The target, a helix-turn-helix transcriptional regulator from Providencia: MHIAKKKNIYALLGNHLRKARVSKGLSGNELGSIIHLSQQQVSRYELGINKLSLDKLIEIVIFLDIDINEITKIIAKQVEYEKMS

The starting binder, an antibody Fv: VH: DVQLQESGPSLVKPSQTLSLTCSVTGDSRRVRLWSWIRKFPGNRLEYMGYVYNPDSKSYNPSLKSRISITRDTSKNQYYLDLNSVTTEDTATYYCANLFNGYWGQGTLVTVSA VL: DIVLTQSPATLSVTPGNSVSLSCRASQSIEDVLHWYQQKSHESPRLLIKAASELDSGIPSRFSGSGSGTDFTLSINSVETEDFGMYFCQQSEDDHRTFGGGTKLEIK

Here is the predicted structure of the unmutated complex.
Amino acid sequence: MHIAKKKNIYALLGNHLRKARVSKGLSGNELGSIIHLSQQQVSRYELGINKLSLDKLIEIVIFLDIDINEITKIIAKQVEYEKMS
Amino acid sequence: DVQLQESGPSLVKPSQTLSLTCSVTGDSRRVRLWSWIRKFPGNRLEYMGYVYNPDSKSYNPSLKSRISITRDTSKNQYYLDLNSVTTEDTATYYCANLFNGYWGQGTLVTVSA
Amino acid sequence: DIVLTQSPATLSVTPGNSVSLSCRASQSIEDVLHWYQQKSHESPRLLIKAASELDSGIPSRFSGSGSGTDFTLSINSVETEDFGMYFCQQSEDDHRTFGGGTKLEIK
Repeated sequence: MHIAKKKNIYALLGNHLRKARVSKGLSGNELGSIIHLSQQQVSRYELGINKLSLDKLIEIVIFLDIDINEITKIIAKQVEYEKMS
Repeated sequence: DVQLQESGPSLVKPSQTLSLTCSVTGDSRRVRLWSWIRKFPGNRLEYMGYVYNPDSKSYNPSLKSRISITRDTSKNQYYLDLNSVTTEDTATYYCANLFNGYWGQGTLVTVSA
Repeated sequence: DIVLTQSPATLSVTPGNSVSLSCRASQSIEDVLHWYQQKSHESPRLLIKAASELDSGIPSRFSGSGSGTDFTLSINSVETEDFGMYFCQQSEDDHRTFGGGTKLEIK
């Protein structure tokens, strides 16, 4: 994350989720079908335009088998950044 | 680890249905996406489709009218049915887990009169 | 369909030298491009995912780069076990497609 440009935790999380989805070989439409979202909703979450609920984050983390420590690191870095600003 | 093994006939006559089974063994609790891919003579790979747990499916548009991918959760098996085959369907058929990159050994199916 | 064009079709190399393999997409697929290796008598093996991410257990002499329409697989200091077929594959669309492959063979 580039410190000077990142103010939106949902964009950081969304980008991480997108990278995980792509690395697992899934299209946005396929992920949406599985977690009961439209392709457009998936895209909006991945861009951080829509705020991802904690319940939906957990669902995606479980389905994509994401290491929760990766999510924790993103949150922790944002917390530290905001403490210093 | 997950192991995938394809099984079924090695010879099918034109106009018949090609039916293959993918048997999954090992730590299948984390294996969720099952796909079929085939390799034609001349090394061309073609994605055929997948099935998810639970039963969400997606098929190659060029095969959509004659393909069916199904599963039997009680047997931990996944099935490919390809209807109305021609000699152009001669290929090595693989089942694969795209999620984790596991592939079966492949089974050669020849379509010949 | 999104067409993936791989070049060259065949690449002859002496072990120890480095090579680059090309994959070009008919439309932008961002970074949604994966690379597979298939050695003689073996099943395909995933090497690179999302254009540049090395799959677990793949030697670091393999690397991937590119985005949009132009992608490259690089192998630094080719080993004898690296000879075989290499395929690119996109998953930007639900309908996944493969490139025609590049055969890496001993010079």

The site runs from target Arg18 through a loop at Gly25, Leu26 and Ser27 to Glu30 and Ile34, with Phe63 nearby. VL makes mostly polar contacts, while VH covers the hydrophobic Leu26, Ile34 and Phe63. Binder residues are marked VH or VL, and numbering is sequential along each chain. All structures and binding effects here are computed, not measured, and may be mistaken.

## Trial 1

VH Y52L + F99P replaces two aromatic residues: Tyr52 lies against target Ile34 and Phe63, and Phe99 against target Lys24, Leu26, Phe63 and Leu64. In binding the target, the variant is presumably on par with the starting design, which remains the reference.

VH Leu52 keeps only Ile34 and Pro99 only Lys24, while VH Tyr50 gains a hydrogen bond to target Glu30. That bond may offset the lost packing.

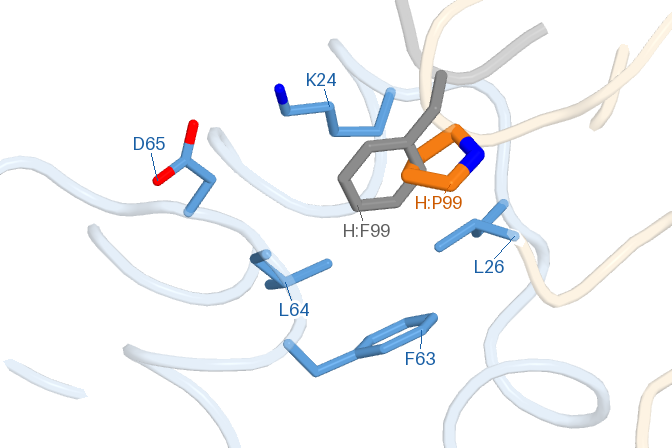
VH F99P, with the old side chain gray, the new one orange, and target Lys24, Leu26, Phe63, Leu64 and Asp65 blue. Each close-up shows one of several predicted models, with close polar atoms joined by dashes; the text follows the consensus of the predictions, so the two can differ.

## Trial 2

In VH Y50F + VL D94I, both old residues touch target Glu30, and VL Asp94 also hydrogen-bonds to target Ser27 and Asn29. Carrying these changes, the modelled complex appears far less stable than the reference.

No reliable pose emerges. Isoleucine cannot make the aspartate's hydrogen bonds, a plausible cost, but the missing tyrosine hydroxyl could also matter.

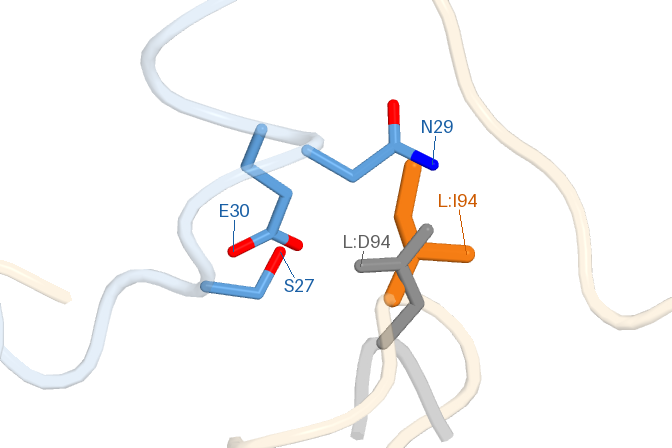
VL D94I beside target Ser27, Asn29 and Glu30.

## Trial 3

VH S56A + VL K49Q + VL D94N alters a serine grazing target Ser33, a lysine resting on target Ser23, and the aspartate bonded to target Ser27 and Asn29. Due to these changes, the predicted interaction is severely undermined.

VH Ala56 brushes target Ile34, and VL Gln49 stays on Ser23. VL Asn94 keeps the Ser27 bond but loses Asn29. Removing a negative charge near target Glu30 might be expected to help, so these contacts poorly explain so large a drop.

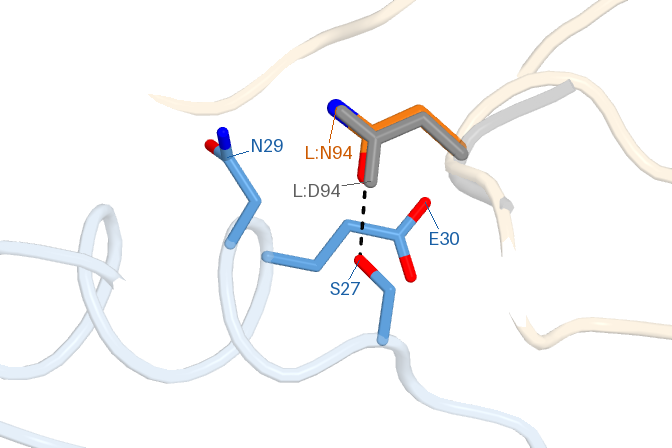
VL D94N with target Ser27, Asn29 and Glu30.

## Trial 4

VL E30D + D31W + D94S changes both acids that form salt bridges with target Arg18, along with the partner of target Ser27 and Asn29. As a binder, the variant is presumably far inferior to the reference.

Its placement is uncertain. Tryptophan removes a charge, and the shorter aspartate and serine may not reach their partners.

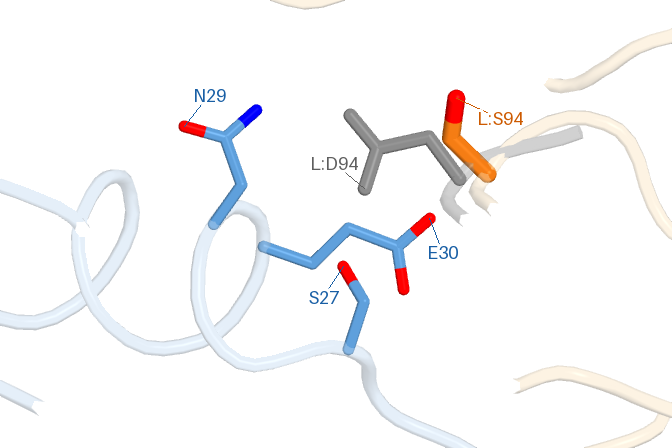
VL D94S near target Ser27, Asn29 and Glu30.

## Trial 5

VH Y50F + VL D94L returns to the tyrosine on target Glu30 and the aspartate bonded to target Ser27 and Asn29. With this pair, the computed complex appears much less stable than the reference.

There is no dependable pose to inspect. Leucine, like isoleucine, probably suits this polar patch badly, although neither is tested apart from VH Y50F.

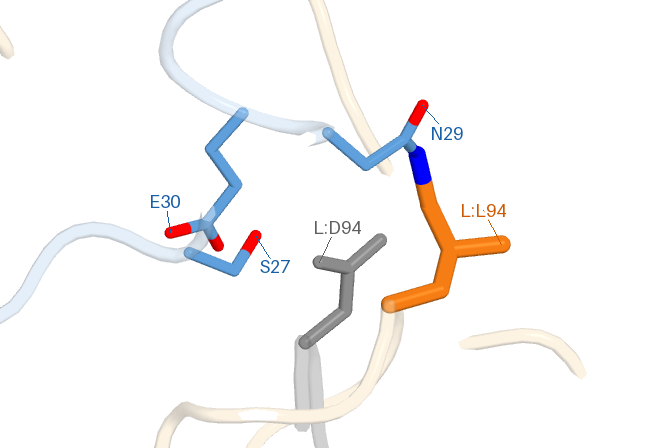
VL D94L with target Ser27, Asn29 and Glu30.

## Trial 6

VH Y52W + VL E53K enlarges the ring on target Ile34 and Phe63 and reverses the charge of a residue hydrogen-bonded to target Ser23. As a result, the interaction is predicted to be undermined.

VH Trp52 and VL Lys53 retain those same contacts, which leaves the decline unexplained. A new positive charge near target Lys24 is one possible cost.

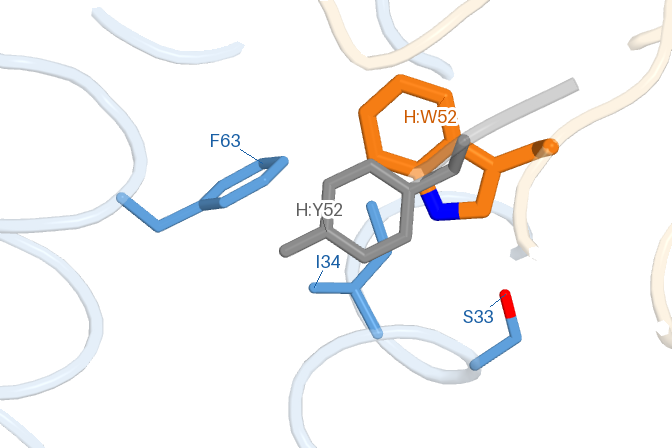
VH Y52W beside target Ser33, Ile34 and Phe63.

## Trial 7

VH S56Y + VH N100F + VL A50F puts rings at three lightly engaged positions. The serine grazes target Ser33, the asparagine target Lys24, and the alanine target Val22 and Ser23. These changes presumably leave binding far inferior to that of the reference.

The binder cannot be placed with confidence. Light contact need not mean spare room, and any of the rings may crowd the interface.

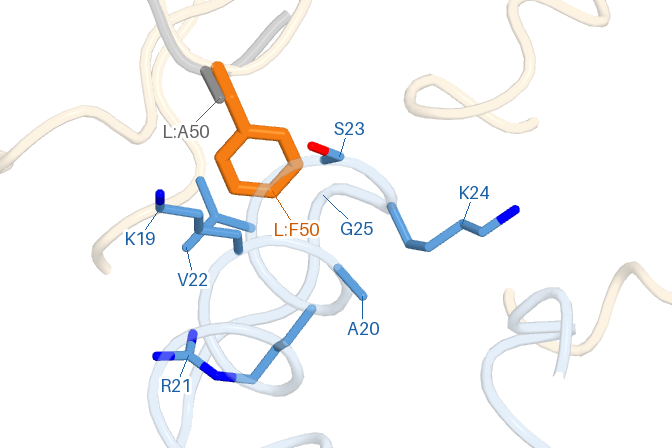
VL A50F laid onto the earlier design's pose, with target Lys19 through Gly25.

## Trial 8

VH V31N + Y52L changes a valine with no consistent target contact and the tyrosine on target Ile34 and Phe63. Carrying both, the modelled complex appears more stable, and this design becomes the reference.

VH Asn31 just reaches target Asp65, and VH Leu52 keeps Ile34, although VL His34 eases off target Val22. As in trial 1, VH Tyr50 gains a hydrogen bond to target Glu30, suggesting that a neighbouring leucine lets it settle better. Neither change is tested alone.

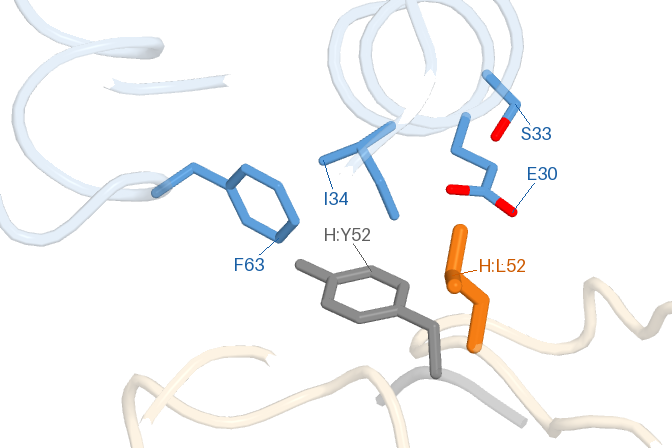
VH Y52L with target Glu30, Ser33, Ile34 and Phe63.

## Trial 9

Next comes VH R32K + VH F99Q + VL S91T. In the reference, the arginine skims target Phe63, the phenylalanine contacts target Lys24, Leu26, Phe63 and Leu64, and the serine sits on target Gly25. Due to these changes, the predicted interaction is reinforced, and all three enter the reference.

VH Gln99 keeps Leu26, and VL Thr91 stays on Gly25. VH Lys32 now lies against target Ile34 and Phe63, VH Arg30 gains Phe63, and VH Leu33 and Leu52 meet target Glu30. Closer packing across VH may outweigh the lost ring.

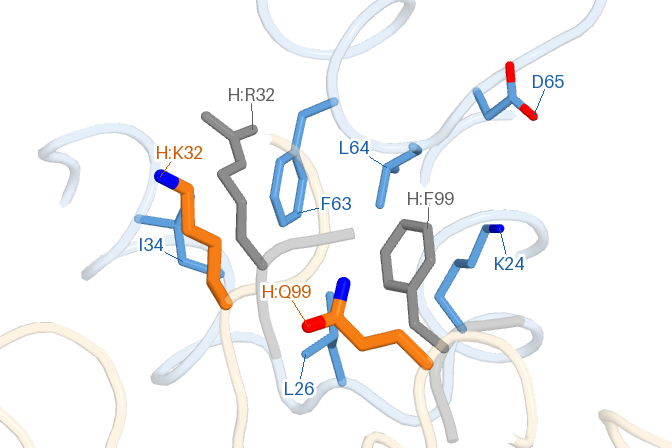
VH F99Q + R32K among target Lys24, Leu26, Ile34 and Phe63.

## Trial 10

VH R30F + VL E30D + VL R96Y alters residues that form salt bridges with target Asp65, Arg18 and Glu30, respectively. VL Arg96 also hydrogen-bonds to the backbone of target Gly25. For binding, this variant is presumably far inferior to the reference.

No trustworthy pose results. Neutral rings cannot replace the arginines' charge pairing, a likely cause, and the shortened acid may contribute.

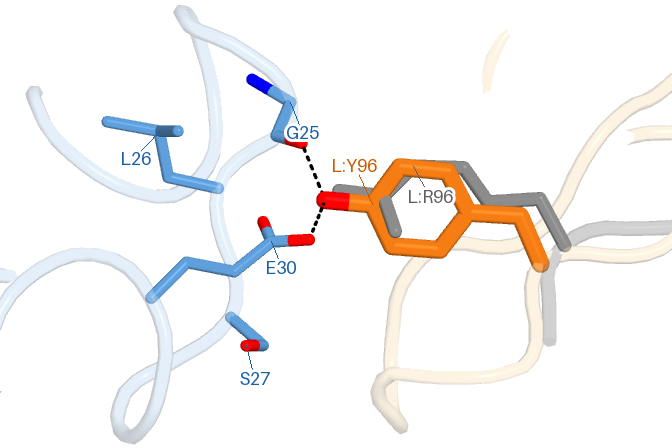
VL R96Y beside target Gly25, Leu26, Ser27 and Glu30.

## Trial 11

VH R30L + VL E30P replaces the arginine that touches target Phe63 and pairs with Asp65, and the glutamate paired with target Arg18. With these changes, the computed complex appears far less stable than the reference.

VH Leu30 meets target Ile62, while VL Pro30 hardly reaches Arg18. Both salt bridges disappear, as does the bond from VH Tyr50 to target Glu30. The new hydrophobic contact seems a poor exchange.

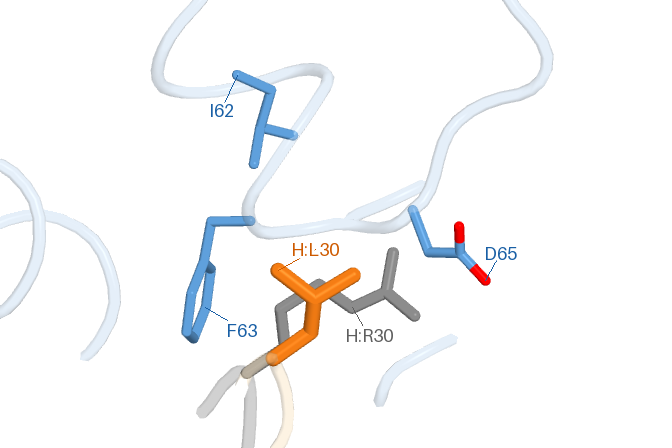
VH R30L near target Ile62, Phe63 and Asp65.

## Trial 12

VH K32L + S56N changes the lysine on target Ile34 and Phe63 and the serine grazing target Ser33. Owing to this pair, the modelled interaction is undermined.

VH Asn56 gains a hydrogen bond to Ser33, but VH Leu32 makes no lasting contact. Lysine's long hydrocarbon stem may reach a surface that the shorter, branched leucine cannot.

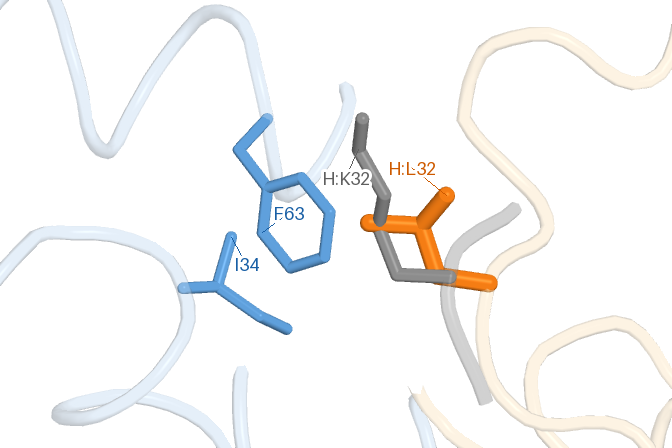
VH K32L with target Ile34 and Phe63.

## Trial 13

VH L33W + L52Q replaces two leucines touching target Glu30, the first also on target Leu26 and the second on Ile34. The changes presumably make the binder much inferior to the reference.

VH Trp33 adds Ile34, and VH Gln52 retains it. However, VH Arg30 loses its packing against target Phe63, VH Lys32 loses Ile34, and VH Tyr50 loses its Glu30 bond. The larger ring may displace its neighbours, or glutamine may support them less well.

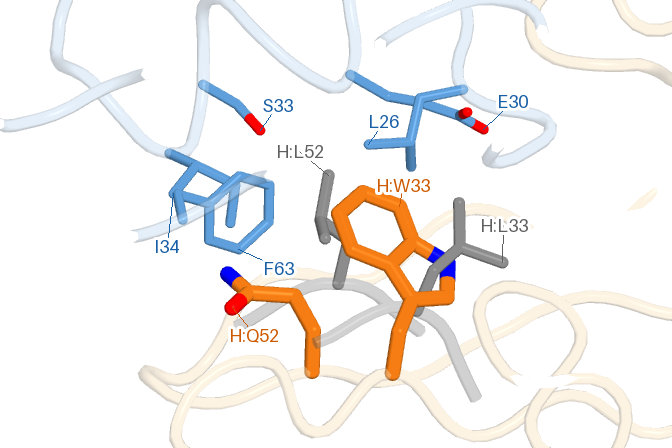
VH L33W + L52Q among target Leu26, Glu30, Ile34 and Phe63.

## Trial 14

VL V32A + R96K changes the valine on target Val22 and the arginine that links the target's Gly25 backbone and Glu30. Due to these changes, the predicted interaction is reinforced, and the variant becomes the reference.

VL Lys96 preserves both links, while VL Ala32 only brushes Val22 and VL Asp94 loses its bond to target Asn29. The contacts do not explain the gain, though smaller side chains might fit with less strain.

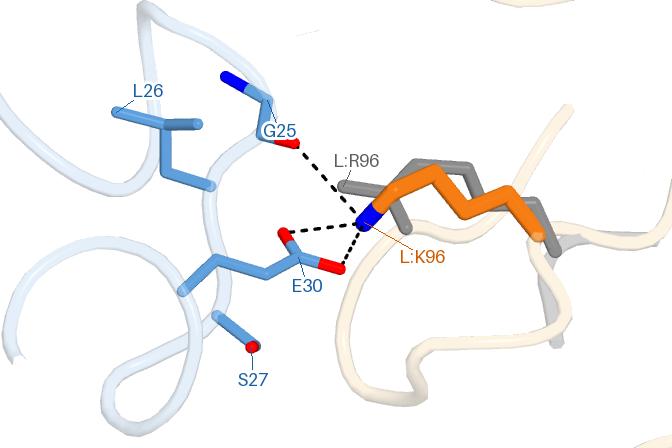
VL R96K beside target Gly25, Leu26, Ser27 and Glu30.

## Trial 15

Consider VH R30M + VH L52K + VL K49N. The arginine now hydrogen-bonds to the backbone of target Ile62 and touches Phe63, the leucine rests on target Ile34, and the lysine on target Ser23. Carrying these changes, the modelled complex appears less stable than the reference.

VL Asn49 adds a bond to Ser23, but VH Met30 disengages. VH Lys52 shifts to Phe63, and VH Lys32 loses its packing. These VH losses probably outweigh the VL gain.

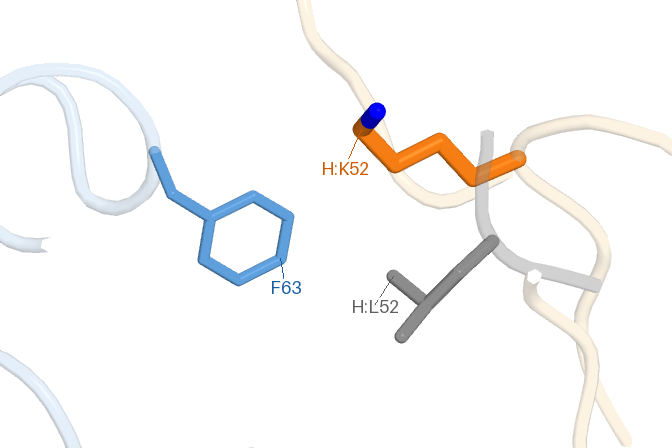
VH L52K near target Phe63, with the old binder laid onto the new pose.

## Trial 16

VH L52E + VL D31N + VL H34Y alters the leucine on target Ile34, an aspartate paired with target Arg18, and a histidine skimming target Val22 and Gly25. In binding the target, this variant is presumably inferior to the reference.

VL Tyr34 hydrogen-bonds to the target backbone at Ser23 and Gly25. However, VL Asn31 offers Arg18 a hydrogen bond in place of a salt bridge, VH Glu52 makes only glancing contact, and VH Lys32 loses its packing. Weaker charge pairing and an acid beside a hydrophobic patch are plausible costs.

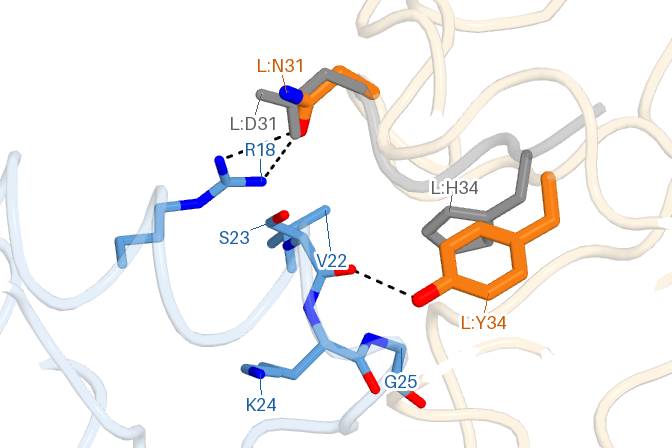
VL H34Y + D31N with target Arg18, Val22, Ser23 and Gly25.

## What the target wants

The best design comes from trial 14 and is predicted to bind far better than the start. It carries VH V31N + R32K + Y52L + F99Q and VL V32A + S91T + R96K.

Its sequence: VH: DVQLQESGPSLVKPSQTLSLTCSVTGDSRRNKLWSWIRKFPGNRLEYMGYVLNPDSKSYNPSLKSRISITRDTSKNQYYLDLNSVTTEDTATYYCANLQNGYWGQGTLVTVSA VL: DIVLTQSPATLSVTPGNSVSLSCRASQSIEDALHWYQQKSHESPRLLIKAASELDSGIPSRFSGSGSGTDFTLSINSVETEDFGMYFCQQTEDDHKTFGGGTKLEIK

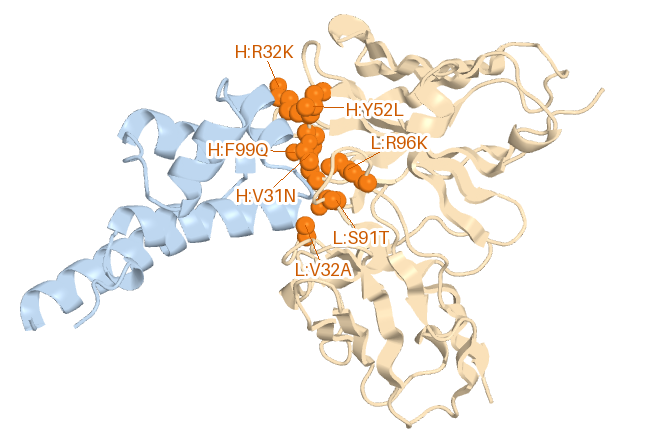
The whole final complex, with the target pale blue, the binder pale orange, and side chains that differ from the start as orange spheres.

On the polar side, the predictions favor acids at VL 30 and 31 facing target Arg18, and a positive residue at VL 96 joining target Gly25 and Glu30. They also favor hydrogen bonds from VH Tyr50 to target Glu30, VL Glu53 to target Ser23, and VL Asp94 to target Ser27. Despite the like charge near that aspartate, every variant replacing it fares far worse, though always alongside other changes.

Over target Leu26, Ile34 and Phe63, the predictions favor leucines at VH 33 and 52 and long, basic side chains at VH 30 and 32. VH 99 need not be aromatic. They disfavor combinations that add bulky rings, give up salt bridges or put a charge at VH 52, and a new hydrogen bond does not appear to repay the loss of this VH packing.